Interviewer: The target is large ribosomal subunit protein mL49 from Schizosaccharomyces: MLFTRNCFGVLRHYSTGTSKSLPFIISRSKTANFPVYIDYKSGGNQVQTIIRRIEGDDNALLKKLITDLGISQADASINRLTKQISIKGNHSQRVKEWIQNHGF

The starting design is a 79-residue minibinder: MTIAEFLAILEDDPDDFRDYVQEKFLDRFPDRRDRERFTRLVNRVTDAFDEDDEARKRAAVREFMRFMRRVFGDEFEER

Co-folded model of the target and the binder:
């Protein structure tokens, strides 16, 4: 029997109706890991939350993400070469939950 | 663990590589600064593979392997 994880209703993208209308996509790894991780800045003891695997309008993603999480625009940026979003602080759990809530 | 084994995992999926090496090594570092440096170096390797930039890939892997050799010695490096 060749069932995928899509047989589990809890893991479905039922809430993804909004993701189809969004101008961006966040994809997971082959083993379904969230593309969210922590990085440490070399210029201090500051931690950052990094979001990878962004396709489409990364500015729209950034604006929606910081608005929904109440994060200052000054604390968030986009690396144009890598298309990764960087947020000052450890927000990894909040971002992972946000990604799930949008069906990514 | 050899460089060839690490490269095979990296070519398959860089995010899975990150999870694999962190699972294997993160708790084996003797202090917090080494754990943070390990994390930064792993992230730089995965970023280079995501960008698919050959020069950055080689530089990131070389720096990562040099760090791992420095911390774990011959046990890690097989060349």
């Amino acid at each position: 029997m060749l069932f995928t994880r899509n047989c589990f209703g809890v893991l479905r993208h039922y809430s993804t109706g909004t993701s189809k209308s969004l101008p961006f996509i966040i994809s997971r790894s082959k083993t379904a890991n969230f593309p969210v991780y922590i990085d440490y800045k070399s210029g201090g003891n500051q931690v950052q939350t990094i979001i990878r695997r962004i396709e489409g309008d990364d500015n729209a993603l950034l604006k929606k993400l910081i608005t929904d999480l109440g994060i200052s625009q000054a604390d968030a940026s986009i690396n144009r070469l890598t298309k990764q979003i960087s947020i000052k602080g450890n927000h990894s759990q909040r971002v992972k939950e946000w990604i799930q809530n949008h069906g990514f | 663990m050899t460089i060839a084994e690490f490269l095979a995992i990296l070519e398959d999926d860089p995010d899975d590589f990150r999870d694999y090496v962190q699972e294997k090594f993160l708790d084996r570092f003797p202090d917090r600064r080494d754990r943070e440096r390990f994390t930064r170096l792993v992230n730089r390797v995965t970023d280079a593979f995501d960008e698919d930039d050959e020069a950055r890939k080689r530089a990131a892997v070389r720096e990562f392997m040099r760090f791992m050799r420095r911390v774990f010695g011959d046990e890690f490096e097989e060349r």

How does it sit?

Designer: All structures and effects here come from computation, not experiment. The binder's Asp12, Asp13, Asp15, Asp16 and Asp19 form an acidic patch facing the target's Ser29 to Asn33 loop and its Arg52 and Arg53. Binder Arg18 rests on target Tyr37. Helix 3 lies along the target's Tyr37 to Tyr40 strand, and its Asp50 pairs with target Arg52.

Interviewer: What happens to binding in the D13R+E36R+E51Q candidate?

Designer: It likely goes down, and no reliable pose emerges. Binder Asp13 forms a salt bridge with target Arg53, which arginine would probably repel. But binder Glu36, which lies against target Tyr40, changes too, as does Glu51, so the cause is uncertain.

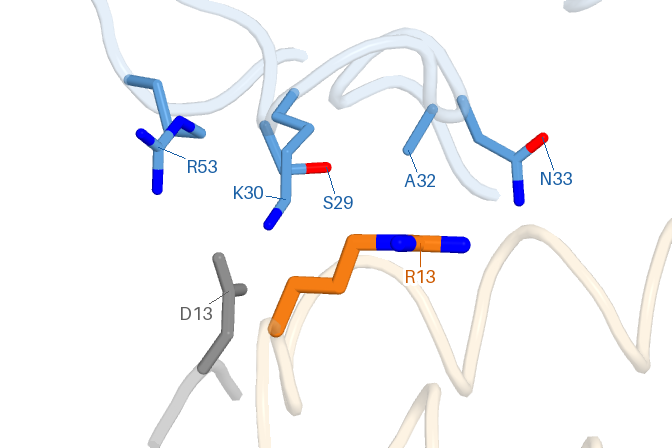
D13R near target Ser29, Lys30 and Arg53, with the old side chain gray, the new one orange and target residues blue. Dashes in these pictures mark polar contacts in a single prediction; the discussion ignores those that don't recur across predictions.

Interviewer: Is D13Y+D16E+R18Y+N43E a gain-of-affinity combination?

Designer: No, predicted affinity falls, and the placement is uncertain. Binder Asp13 loses its charge, while Glu43 would put an acid beside target Asp39, to which Asn43 hydrogen-bonds. Either could hurt, as could the other mutations.

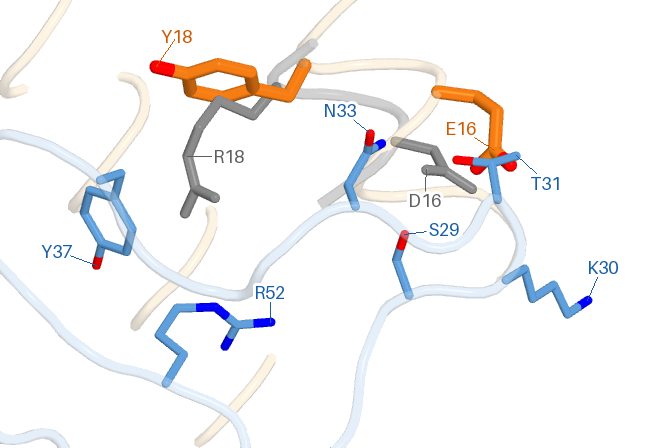
D16E and R18Y, laid onto the baseline pose, near target Thr31, Asn33 and Tyr37.

Interviewer: Suppose D13E+T39S+E51N were present. Would this become a poorer binder?

Designer: Yes, a poorer one by prediction, with no settled pose. Glutamate keeps the charge, but may be too long to meet both Arg53 and the Lys30 backbone on the target as Asp13 does. Binder Thr39, against target Tyr40, also loses a methyl group.

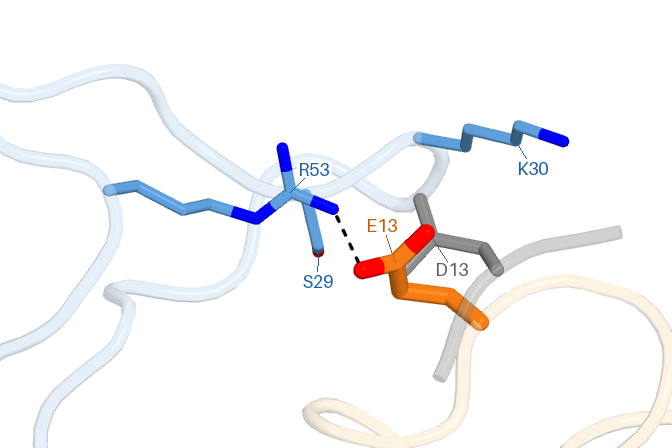
D13E near target Ser29, Lys30 and Arg53.

Interviewer: What happens with D13E+R18F+D19E+T39I?

Designer: Binding likely drops, and the docking is unclear. The mutations disturb residues touching target Arg53, Tyr37, Asn33 and Tyr40. Every candidate so far replaces binder Asp13, which casts suspicion on that change without isolating it.

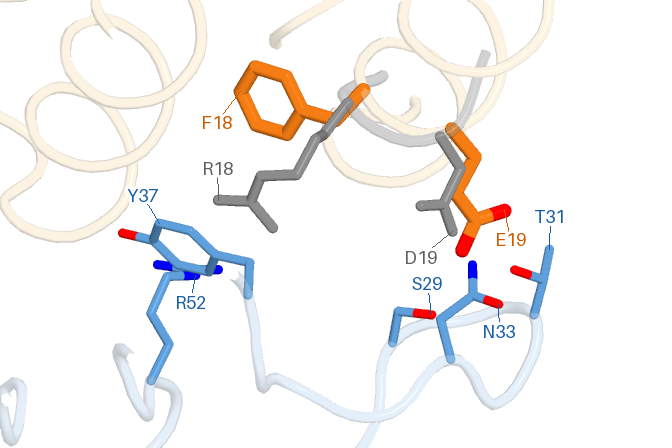
D19E and R18F, laid onto the baseline pose, near target Asn33, Tyr37 and Arg52.

Interviewer: Does T39Y+N43Y+D50T gain affinity?

Designer: No, computed affinity decreases, without a trustworthy pose. Threonine cannot keep binder Asp50's salt bridge to target Arg52, and the tyrosines may crowd the target strand where the smaller Thr39 and Asn43 sit.

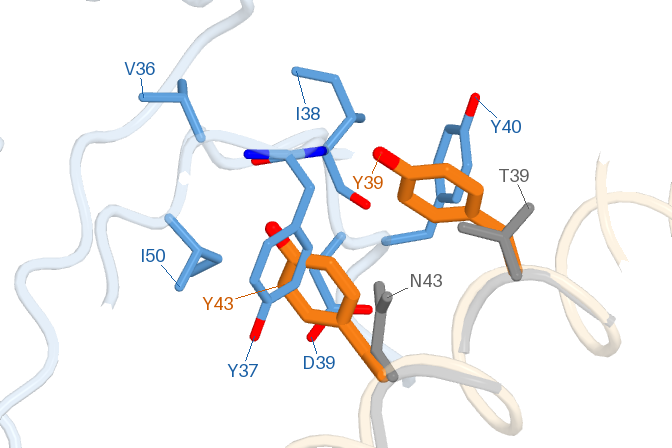
N43Y and T39Y, laid onto the baseline pose, near target Tyr37, Asp39 and Tyr40.

Interviewer: Suppose R18L alone were present. A poorer binder?

Designer: Yes, it is predicted to be poorer, with no clear placement. Leucine removes a positive charge close to target Arg52, which might seem helpful. But binder Arg18 also lies against target Tyr37, and its reach or its charged tip presumably matters more.

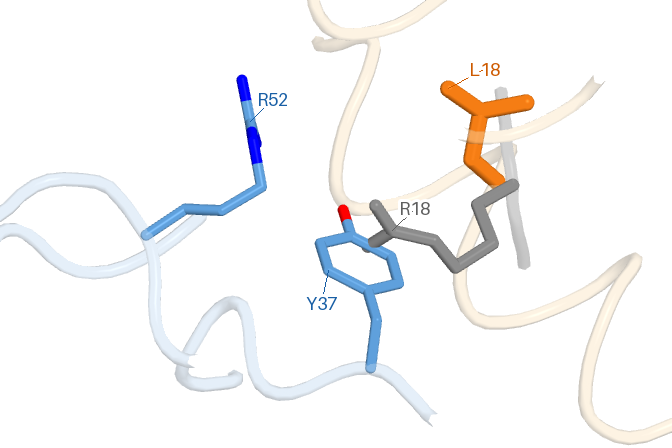
R18L near target Tyr37 and Arg52.

Interviewer: What happens to binding with D19E+E36S+N43F+T46F?

Designer: It likely goes up, and the pose shifts. Binder Phe43 trades asparagine's hydrogen bonds for packing on target Tyr37, Asp39 and Ile50. Phe46 covers target Tyr37 and Arg52, where threonine only grazed the arginine. Ser36 hydrogen-bonds to the target's Tyr40 backbone, and Glu19 keeps the bond to target Asn33. The rings plausibly bury more surface, though no mutation can be credited alone. This becomes the baseline.

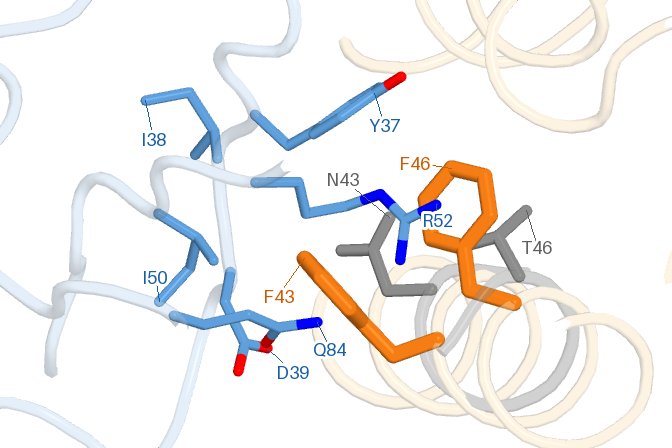
N43F and T46F near target Tyr37, Asp39, Ile50 and Arg52.

Interviewer: Is F6A+E23S+R35I+T39S a gain?

Designer: Yes, modelled affinity improves, although the contacts don't show why. Binder Ile35 lies on target Tyr40 as arginine did, and Ser39 keeps threonine's hydrogen bond to target Asp39. Ser23 gives up a salt bridge to target Lys96, and binder position 6 has no steady contact either way. All four carry forward.

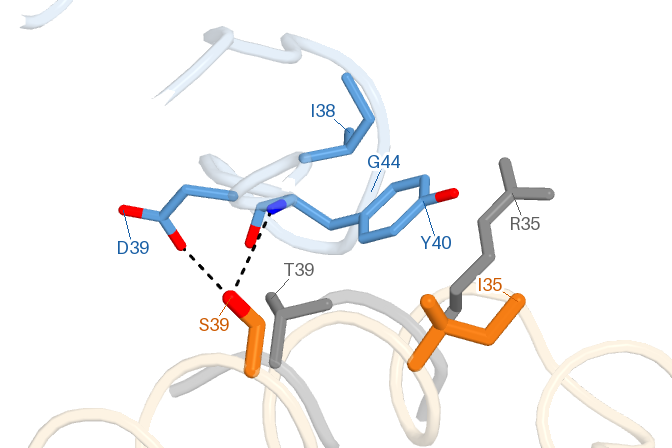
T39S and R35I near target Asp39 and Tyr40.

Interviewer: Suppose D15E+D16E+L26M+S39N were present. Would binding suffer?

Designer: Yes, badly, the predictions say, and no dependable pose remains. Binder Asp15 bridges target Arg52 and Arg53 and hydrogen-bonds to Tyr37, while Asp16 and Ser39 make hydrogen bonds of their own. Lengthening these short side chains together may spoil the geometry.

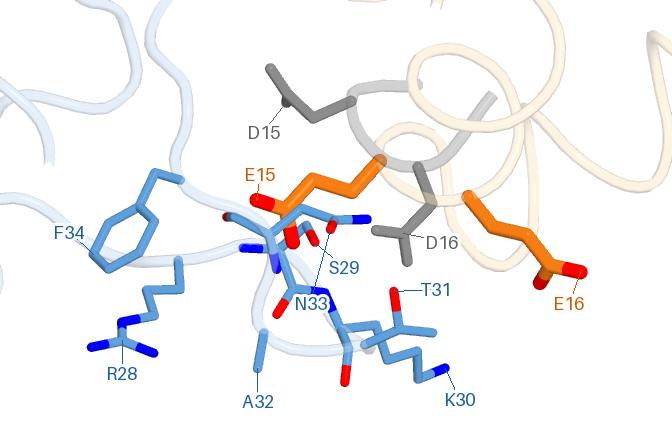
D16E and D15E, laid onto the baseline pose, near target Ser29, Thr31 and Asn33.

Interviewer: What happens in the E19Y candidate?

Designer: Binding likely rises sharply. Binder Glu19 only rests against target Asn33 by now. Tyrosine keeps that contact, extends to target Phe34 and Tyr37, and hydrogen-bonds to the Phe34 backbone. A ring with a polar tip seems well suited to this aromatic patch, and Tyr19 joins the baseline.

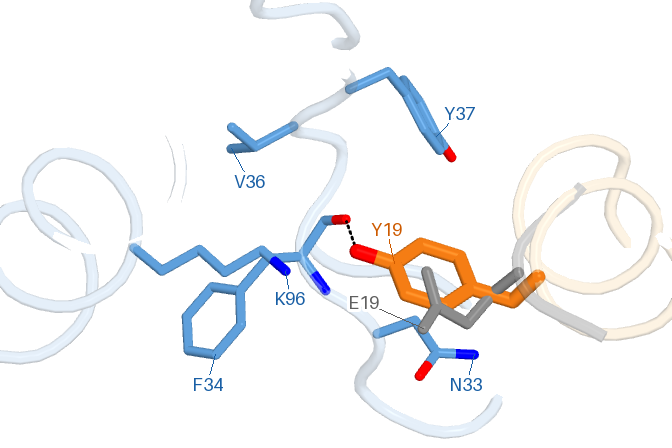
E19Y near target Asn33, Phe34 and Tyr37.

Interviewer: Does D13W+D15V+R18F+D50K raise affinity?

Designer: No, predicted affinity falls steeply, and the binder finds no definite position. The acids that pair with target Arg52 and Arg53 are gone, and Lys50 probably repels Arg52. Phenylalanine also cannot make the hydrogen bond that binder Arg18 now gives the target's Ile38 backbone.

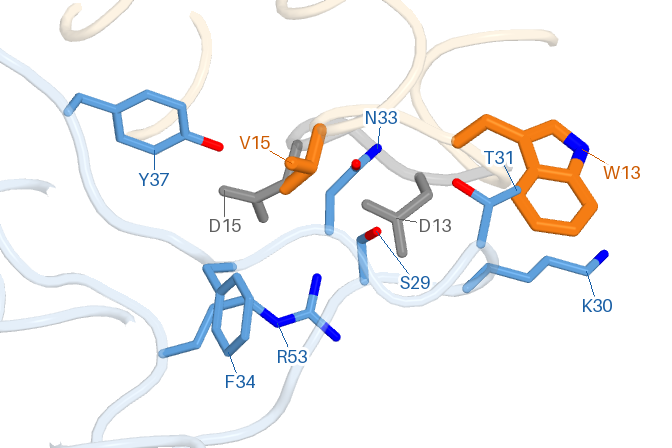
D13W and D15V, laid onto the baseline pose, near target Lys30, Tyr37 and Arg53.

Interviewer: Suppose D12N+Y19A+R32G+F43L were present. A poorer binder?

Designer: Yes, far poorer in the model. Binder Ala19 touches only target Asn33, and Leu43 no longer packs against target Asp39 and Ile50. Asn12 swaps a salt bridge to target Lys30 for a backbone hydrogen bond, and Gly32 drops arginine's bond to target Asn45. Losing the rings is a plausible cause, but not an isolated one.

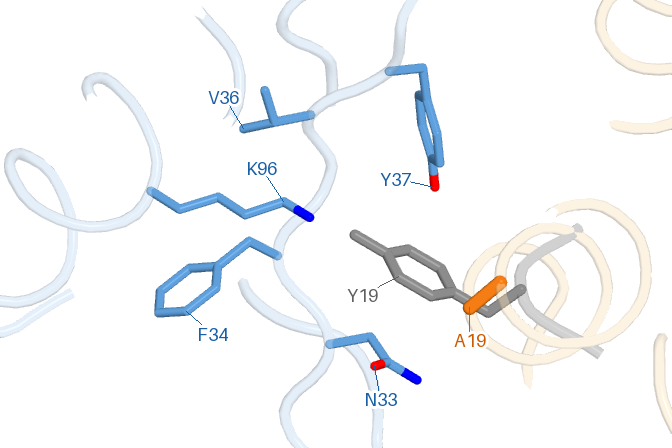
Y19A near target Asn33, Phe34 and Tyr37.

Interviewer: What happens with R32G+F38W+D52N?

Designer: Binding likely increases. Binder Trp38 reaches target Tyr40, where phenylalanine had no steady contact, and Leu26 settles against the same ring. Gly32 again gives up the Asn45 bond, and binder Asn52 has no lasting contact. Fuller burial of Tyr40 may explain the gain. The three enter the baseline together.

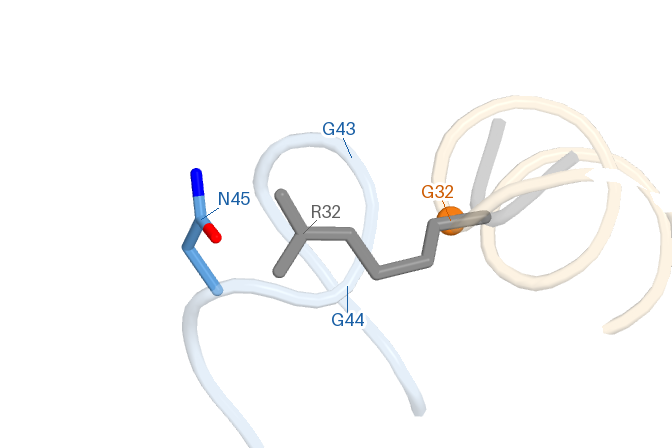
R32G near target Gly43, Gly44 and Asn45.

Interviewer: Is R18K+R33P+F43L+F46H a gain-of-affinity set?

Designer: No, computed affinity drops heavily, leaving the pose undetermined. Proline may distort helix 3, leucine and histidine offer less nonpolar surface than the binder's phenylalanines, and lysine may miss Arg18's bond to the target's Ile38 backbone. Their shares cannot be separated.

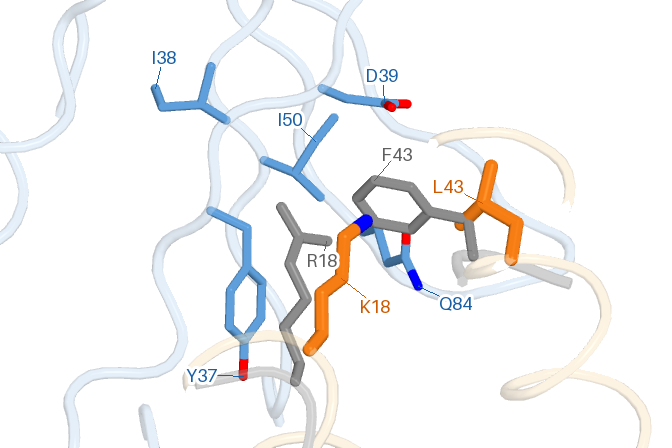
F43L and R18K near target Tyr37, Ile38 and Ile50.

Interviewer: Suppose only D13N were present. Would the binder be poorer?

Designer: Yes, much poorer by prediction. Binder Asn13 still touches target Lys30, but the Arg53 salt bridge, the Lys30 backbone bond and the Ser29 contact disappear. Binder Tyr19 also stops packing on target Phe34. Since asparagine is about aspartate's size, the charge appears to be what matters.

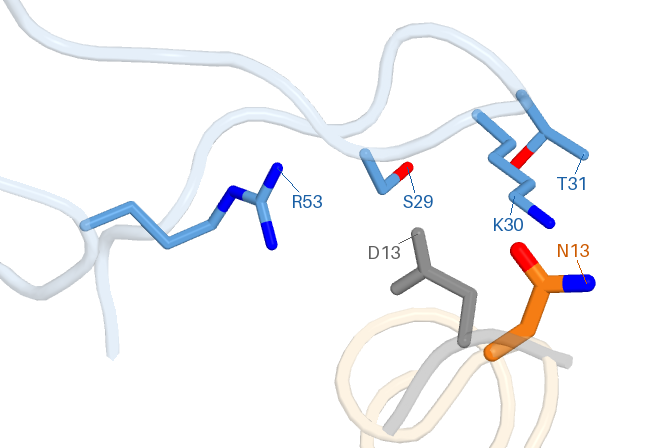
D13N near target Ser29, Lys30 and Arg53.

Interviewer: What happens with D16E by itself?

Designer: Binding likely stays put. Binder Glu16 keeps the hydrogen bonds to target Ser29 and Thr31, loses the one to Asn33, and adds packing on Ser29 and Lys30. The trade looks even, suggesting that other mutations drove the earlier losses involving D16E, though those baselines differed. Asp16 stays.

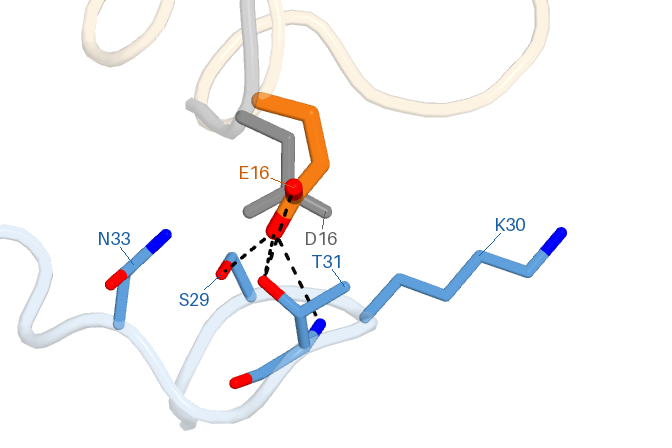
D16E near target Ser29, Lys30, Thr31 and Asn33.

Interviewer: Does D47S improve affinity?

Designer: No, predicted affinity is greatly reduced, with no credible pose. Binder Asp47 only brushes target Thr82 and Gln84, so its contacts don't account for the loss.

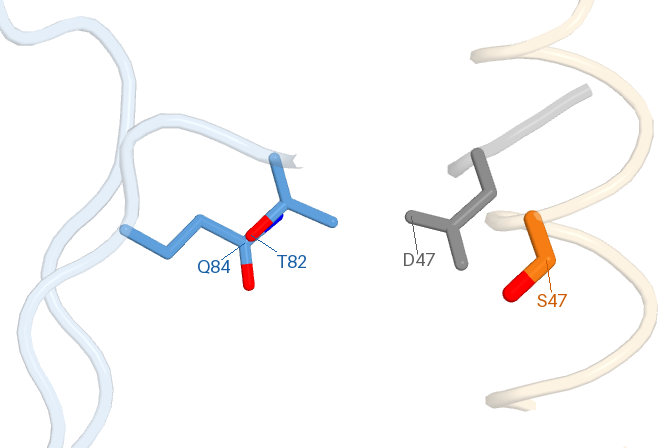
D47S near target Thr82 and Gln84.

Interviewer: Which design comes out best?

Designer: The baseline carrying F6A+D19Y+E23S+R32G+R35I+E36S+F38W+T39S+N43F+T46F+D52N, relative to the start. It is predicted to bind far better, with a confidently modelled interface.

Its sequence is: MTIAEALAILEDDPDDFRYYVQSKFLDRFPDGRDISRWSRLVFRVFDAFDENDEARKRAAVREFMRFMRRVFGDEFEER

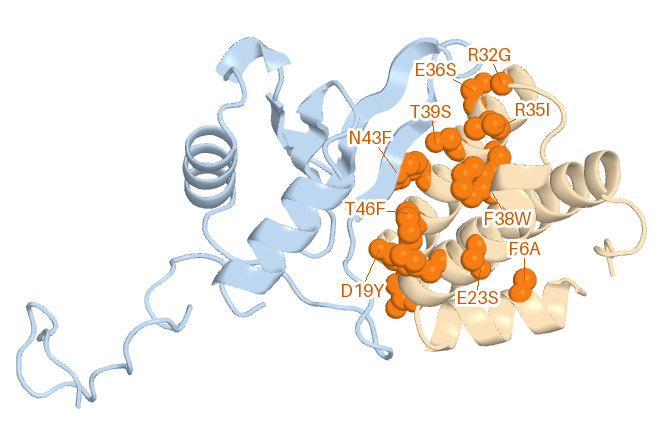
The final complex, with the target pale blue, the binder pale orange and side chains that differ from the start as orange spheres.

Interviewer: What does this target want from a binder?

Designer: The predictions favor an acidic patch beside aromatic packing. The binder's Asp12, Asp13, Asp15 and Asp50 pair with target Lys30, Arg52 and Arg53, with the clearest evidence for Asp13. Binder position 16 accepts either acid against target Ser29 and Thr31, and Arg18 suits target Tyr37 and the Ile38 backbone.

Binder Tyr19, against target Asn33, Phe34 and Tyr37, is the one gain traced to a single mutation. Binder Phe43 and Phe46 cover target Ile50, Tyr37 and Arg52, while Leu26, Ile35 and Trp38 gather on target Tyr40, with small serines at binder positions 36 and 39 along the strand. Support for those comes only from combinations.

The predictions argue against neutralizing binder Asp13, putting leucine at 18 or swapping Asp47 for serine. Less directly, they warn against shrinking the interface rings or aiming positive charge at the target's arginines.